The target is a VOC domain-containing protein from Clostridium estertheticum.

Target sequence: MSVLESEFIKISTTDLQKTMKFYLNLGFETILKTFDRNANEQVAYLQFKNIIIKSNENLNANEKLGVIDISINTSDIEKTFKNCKNRGYDLSDDEIQDLSFGGTRVKFFSVRGLSEEKIEFYQKL

Starting binder sequence: MITPEEALEKYADDPDIVVFMDYDEDGNLTYIFFYRVDEDGDYSVEAIYEYEKIDGEYILIRQ

Nothing here is measured in a lab: the structures are predicted, and each effect is judged by a computed score for the modelled interface.

The first candidate, Val19Ala, is expected to be a stronger binder than the starting design. In the binder's first strand, Val19 touches target Val3 and makes a backbone hydrogen bond to Ser6. Ala19 keeps Val3, adds Met1 and bonds instead to the backbone of Ser2 and Leu4, while binder Met21 also gains a backbone bond to Leu4. The smaller side chain probably lets the target's N-terminal segment lie closer along the strand. This candidate becomes the reference, the design that new mutations are made on and compared with.

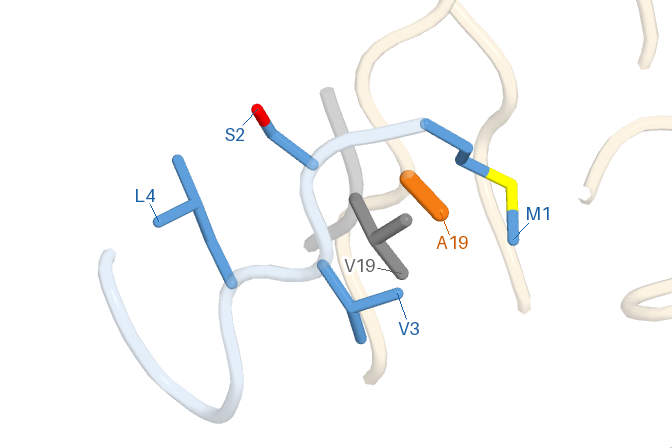
Val19Ala beside target Met1, Ser2, Val3 and Leu4, with the old side chain gray, the new one orange and target residues blue. Dashes in these pictures mark polar contacts in a single prediction; the discussion ignores those that don't recur across predictions.

Phe33Val underperforms severely in silico. From the binder's second strand, Phe33 rests against target Phe8, Ile31, Leu32 and Tyr45, and with valine the complex can no longer be modelled reliably. Valine is hydrophobic too, but is probably too short to cover a patch that takes a whole ring.

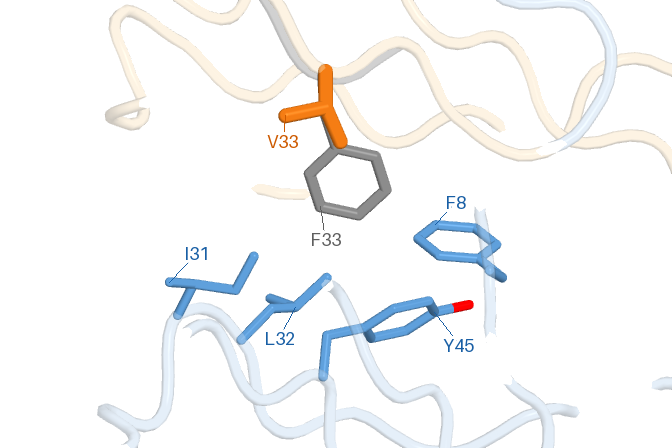
Phe33Val with target Phe8, Ile31, Leu32 and Tyr45.

With Ala7Leu, predicted affinity is essentially unchanged. Neither side chain at this position in the binder's helix holds a lasting contact with the target, so the added bulk has nothing to bind. Binder Tyr31 picks up packing against target Thr34 to no evident benefit, and the reference keeps Ala7.

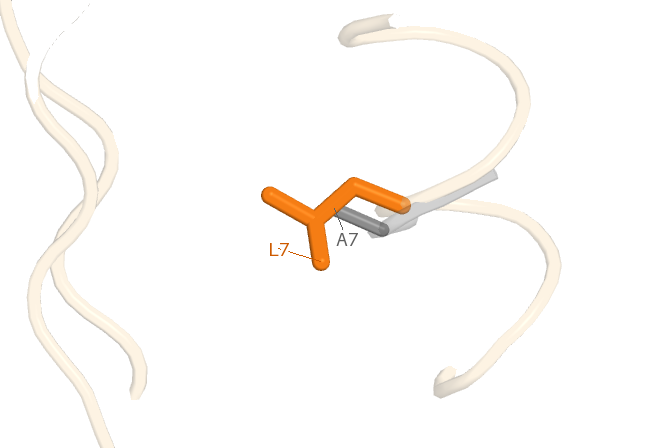
Ala7Leu, with no target residue near enough to draw.

Leu8Val + Asp14Val + Gly41Gln is inferior by the score and is set aside. In the reference, binder Leu8 lies against target Met1 and Asp14 bonds to its backbone, whereas both valines only graze it. Gln41, like the glycine, hardly reaches target Asn50. Binder Met21 also loses its backbone bonds to target Leu4 and Ser6 and its contact with Glu5. A looser hold on the N-terminal segment is the likely cost, though no single mutation can be blamed.

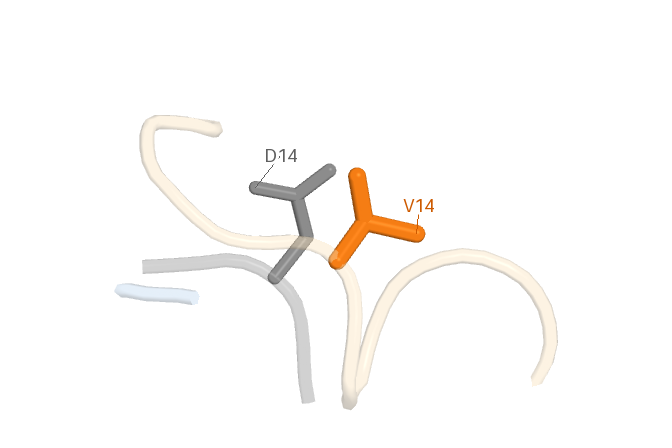
Asp14Val, with no target residue close enough to appear.

Tyr35Lys + Arg62Asn is predicted to destabilize the complex greatly, leaving no dependable binding mode. Binder Tyr35 sits against target Gln47 and Ile52, while Arg62, in the fourth strand, only brushes target Leu32. Putting a flexible, charged chain in place of a ring beside an isoleucine is the more plausible cause, but the mutations are not tested separately.

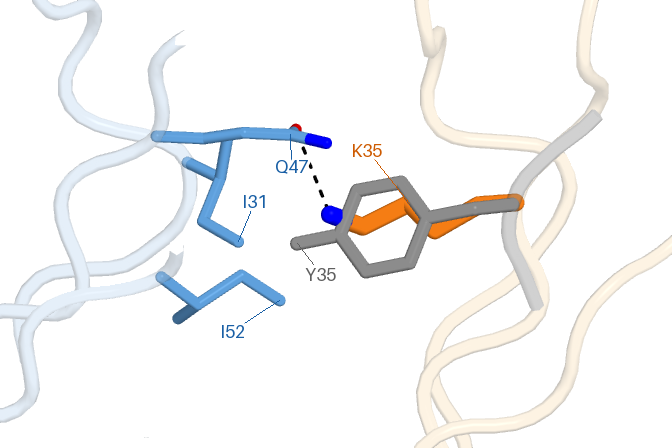
Tyr35Lys with target Ile31, Gln47 and Ile52.

Tyr43Asp + Val45Leu is expected to be a far weaker binder, and its placement on the target is uncertain. In the binder's third strand, Tyr43 hydrogen bonds through backbone to target Gln47 and Lys49 and leans on Asn50 and Ile52, while Val45 touches target Ile31. Aspartate would replace a broad aromatic surface with a small charge, and leucine may crowd Ile31. Either could contribute.

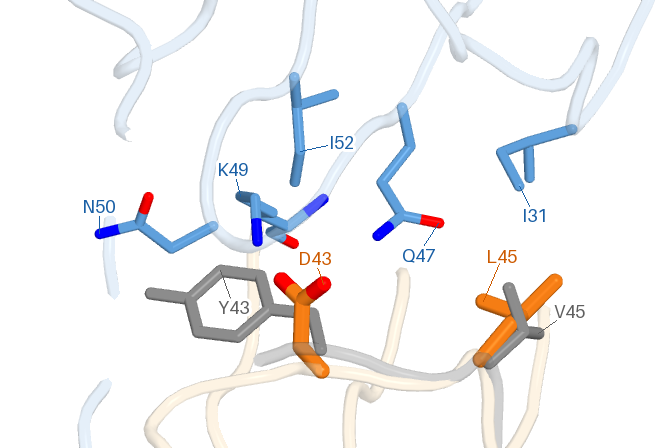
Tyr43Asp + Val45Leu laid onto the reference pose, with target Ile31, Gln47, Lys49, Asn50 and Ile52.

For Ile17Val + Phe33Asn + Phe34Tyr, predicted affinity decreases sharply. No convincing complex emerges. Binder Ile17 and Phe34 both contact target Met1 in the reference, and their replacements are conservative. Asn33, however, offers a small polar group to the hydrophobic patch around target Phe8. Since Phe33Val alone has a similar effect, losing that ring could be explanation enough.

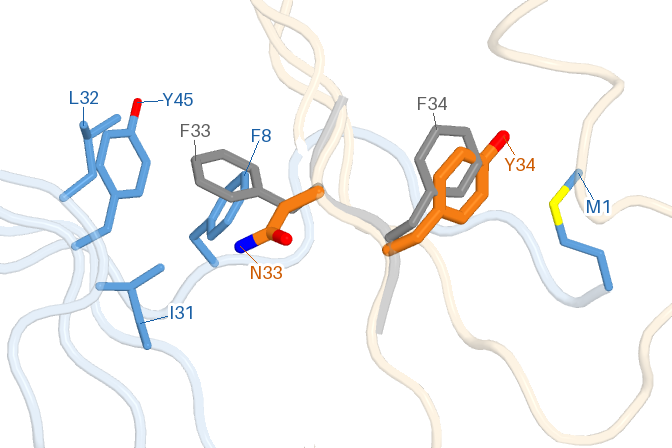
Phe33Asn and Phe34Tyr laid onto the reference pose, with target Met1, Phe8, Ile31, Leu32 and Tyr45.

Glu25Asn is level with the reference by the score and is not kept. Glu25, in a binder loop, skims target Asn38 and Ala39, and asparagine skims only Asn38. The negative charge seems to matter little at this edge of the interface.

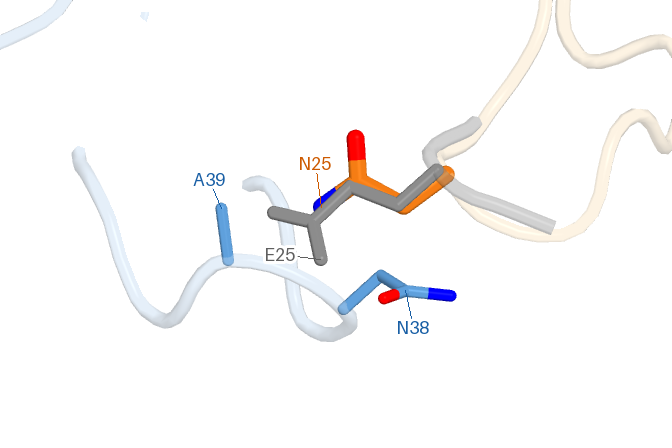
Glu25Asn near target Asn38 and Ala39.

Ala12Tyr underperforms by a wide margin in silico. Ala12, in the binder's helix, makes a backbone hydrogen bond to target Met1, and the tyrosine variant has no trustworthy docked structure. Tyrosine could in principle make the same bond, so the contacts alone do not explain the loss. Its bulk may obstruct the target's N-terminus or disturb the binder's own fold.

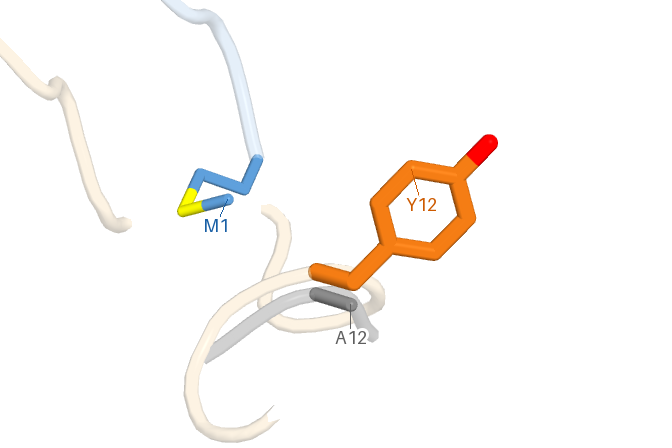
Ala12Tyr laid onto the reference pose, beside target Met1.

Phe33Trp + Phe34Leu + Arg62Leu is far inferior by the score, with no settled position on the target. The mutations alter the binder's ring on the Phe8 patch, its neighbour's contact with target Met1 and a marginal contact with target Leu32. Tryptophan keeps aromatic character but may be too large for the space, a suggestion that the accompanying mutations leave unconfirmed.

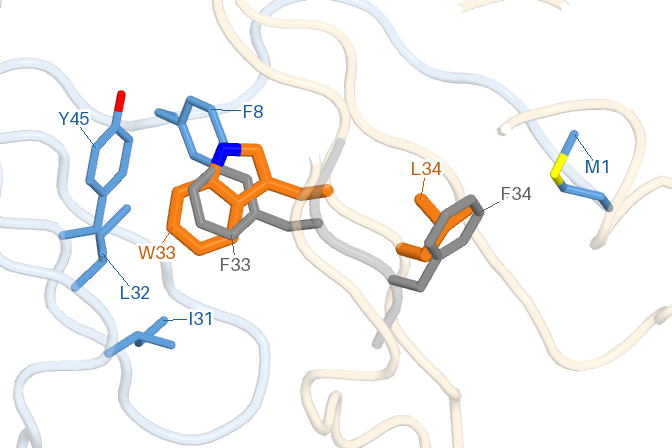
Phe33Trp and Phe34Leu with target Met1, Phe8, Ile31, Leu32 and Tyr45.

Phe20Arg + Arg62Leu is expected to be a much weaker binder, and the prediction cannot place it with confidence. Phe20 extends from the binder's first strand to target Leu4, Glu7, Phe8 and Ile52. Arginine would bring a charge into these mostly nonpolar surroundings, which nearby Glu7 may not offset. That seems likelier to matter than the loss of Arg62's glancing contact, although neither position is ever mutated alone.

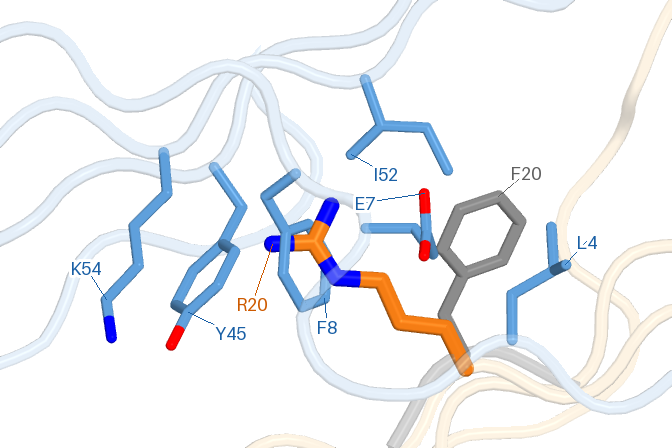
Phe20Arg laid onto the reference pose, with target Leu4, Glu7, Phe8, Tyr45, Ile52 and Lys54.

Met21Lys + Tyr31Leu is predicted to stabilize the complex and becomes the reference. Binder Lys21 keeps methionine's contacts with target Val3 and Glu5 and its backbone bonds to Leu4 and Ser6, and adds a salt bridge to Glu5. Lysine suits such a site because its long carbon chain can lie against neighbours while its tip meets the acid. Binder Leu31 gives up tyrosine's hydrogen bond to target Thr34, but keeps Leu32 and reaches Tyr45.

Elsewhere, binder Asp26 and Glu50 gain hydrogen bonds to target Asn38 and Thr34, respectively, and Arg62 settles against Leu32. The gain cannot be divided between the two mutations.

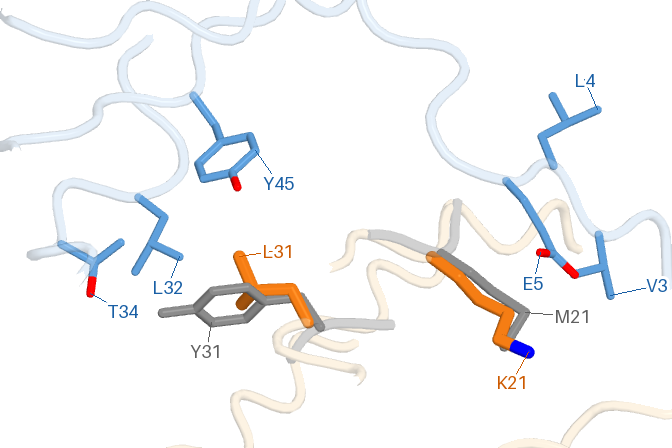
Met21Lys + Tyr31Leu with target Val3, Leu4, Glu5, Leu32, Thr34 and Tyr45.

Tyr35Phe outperforms this reference in silico and replaces it. Without the hydroxyl, the binder's ring still meets target Gln47 and Ile52 and now also lies against Ile31, although binder Tyr43 loses touch with Ile52. A wholly nonpolar ring probably fits better between the target's isoleucines, where a hydroxyl would be partly buried with no evident hydrogen bond partner.

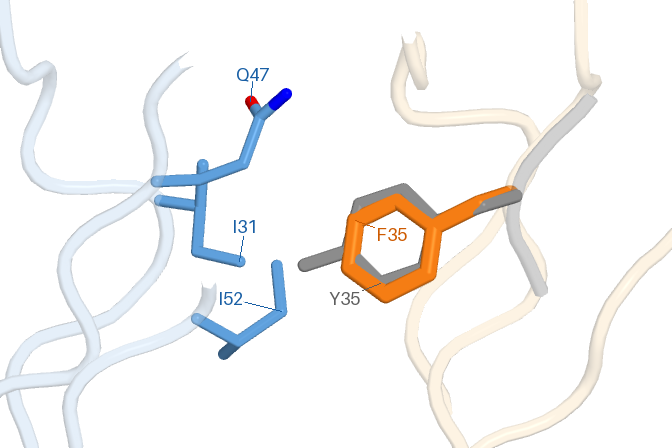
Tyr35Phe with target Ile31, Gln47 and Ile52.

Asp42Asn leaves predicted affinity about where it is, so the reference stands. Both binder side chains rest against target Lys49, and binder Tyr43 regains its contact with Ile52. The aspartate forms no salt bridge with that lysine, which may be why removing its charge costs nothing apparent.

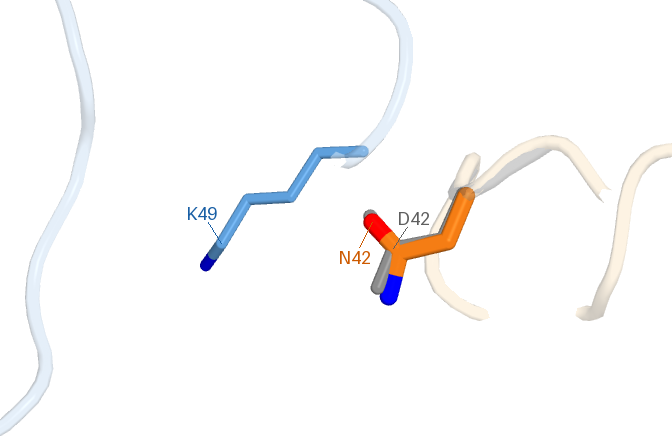
Asp42Asn beside target Lys49.

Ala47Gly is neither superior nor inferior by the score and is not carried forward. This position in the binder's third strand has no persistent target contact with either residue, so the missing methyl group takes nothing from the interface.

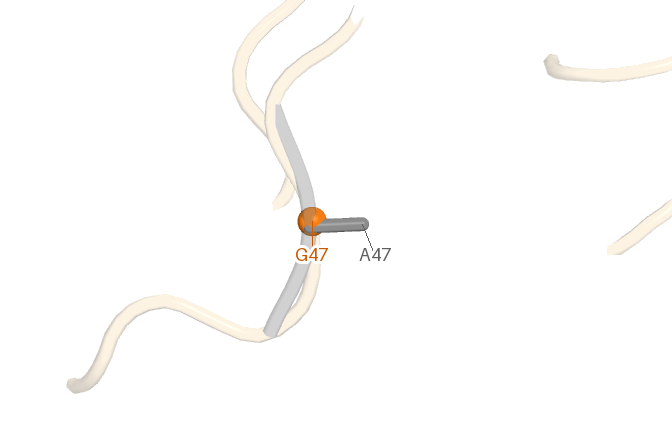
Ala47Gly, with no target residue within drawing range.

With Leu31Phe + Val37Thr + Asp42Asn, predicted affinity increases, and the candidate becomes the reference. Binder Phe31 keeps target Leu32 and Tyr45 and extends to Thr34. Position 37 stays clear of the target, and Asn42 still lies against Lys49. Given that Asp42Asn is neutral alone, the broader ring at 31 is the likeliest source of the gain, though an indirect effect of Thr37 cannot be excluded.

The target's N-terminal segment also rearranges. Met1 parts from binder Leu8, Ala12 and Asp14, while Val3 gains a contact with binder Ile17, and Ser6 bonds to the backbone of Ala19 and touches Phe20.

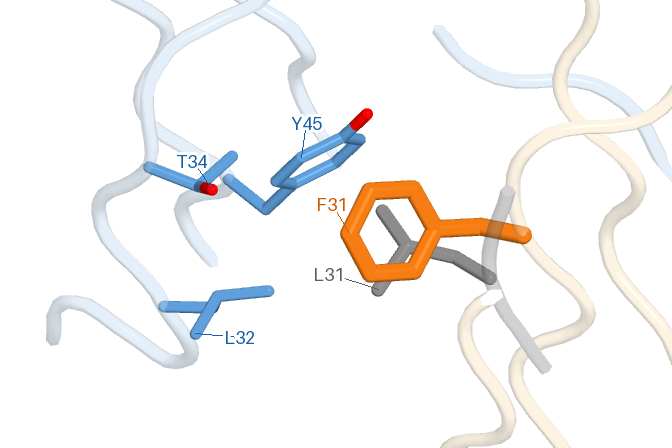
Leu31Phe with target Leu32, Thr34 and Tyr45.

Tyr43Pro is predicted to destabilize the complex substantially. Binder Pro43 retains the hydrogen bond to target Gln47 and touches Lys49, but loses the backbone bond to Lys49 and the contacts with Asn50 and Ile52. Proline has no backbone NH to donate, fits strands poorly and lacks tyrosine's reach, all of which may contribute. The target's N-terminal segment also returns to its earlier contacts, and the reference keeps Tyr43.

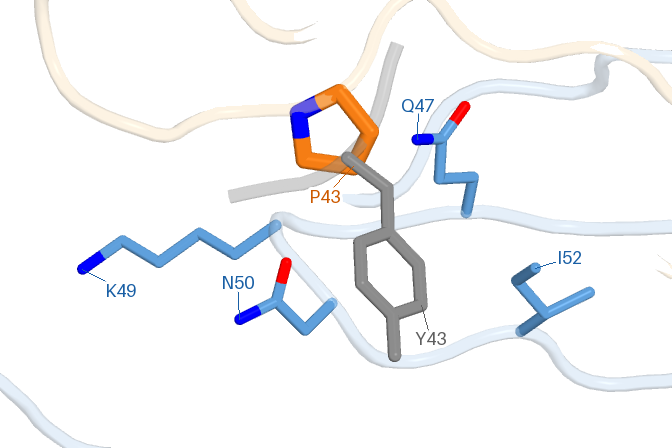
Tyr43Pro with target Gln47, Lys49, Asn50 and Ile52.

Phe35Tyr is far inferior by the score and is not adopted. In this reference, binder Phe35 lies against target Ile31 and Ile52, whereas tyrosine exchanges Ile31 for Gln47. The N-terminal segment again reverts, regaining its Met1 contacts and losing the newer ones at Val3 and Ser6. The direction agrees with Tyr35Phe and supports a preference for a nonpolar ring, but the local contacts do not fully explain why the loss is so large.

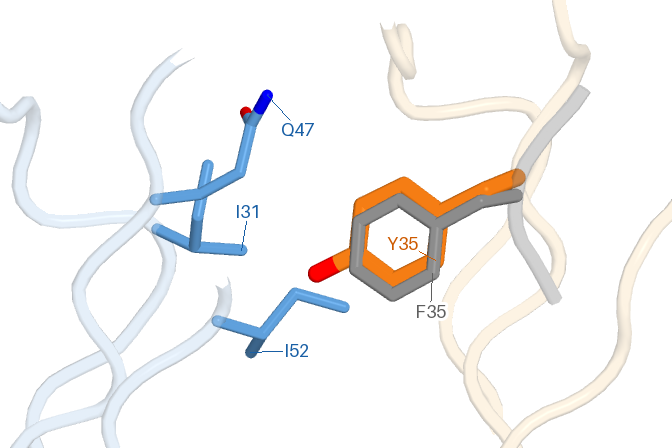
Phe35Tyr with target Ile31, Gln47 and Ile52.

The best design overall carries Val19Ala + Met21Lys + Tyr31Phe + Tyr35Phe + Val37Thr + Asp42Asn. It outperforms the starting design by a large margin in silico, and its interface is predicted with confidence.

Final binder sequence: MITPEEALEKYADDPDIVAFKDYDEDGNLTFIFFFRTDEDGNYSVEAIYEYEKIDGEYILIRQ

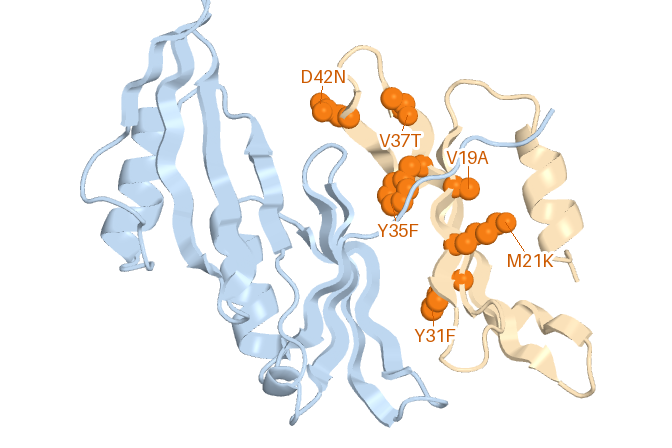
The final complex, with the target pale blue, the binder pale orange and the side chains that differ from the start as orange spheres.

The predictions favor a binder that covers the target's Phe8, Ile31, Leu32, Tyr45 and Ile52 with aromatic rings, here phenylalanines at binder positions 20, 31, 33 and 35. The evidence is most direct at 33, where valine is a poor substitute, and at 35, where phenylalanine is preferred to tyrosine. Beside this cluster, they favor binder Tyr43, with its ring against target Asn50 and Ile52 and its backbone bonded to Lys49.

Along the target's N-terminal segment, the predictions favor a small residue at binder position 19, with backbone bonds to target Leu4 and Ser6. Lys21 complements target Glu5, though its benefit is seen only alongside another mutation. Binder Asp22 and Glu52 form salt bridges with target Lys54 and Arg37 in both the starting and final models, but their importance is untested.

The changes to avoid, on these predictions, are shrinking the ring at binder position 33, adding a hydroxyl at 35, and placing proline at 43 or a bulky ring at 12. Charges at 20, 35 and 43 also look unfavorable, although each appears only in a combination. The mutations tried singly at binder positions 7, 25, 42 and 47 make little predicted difference.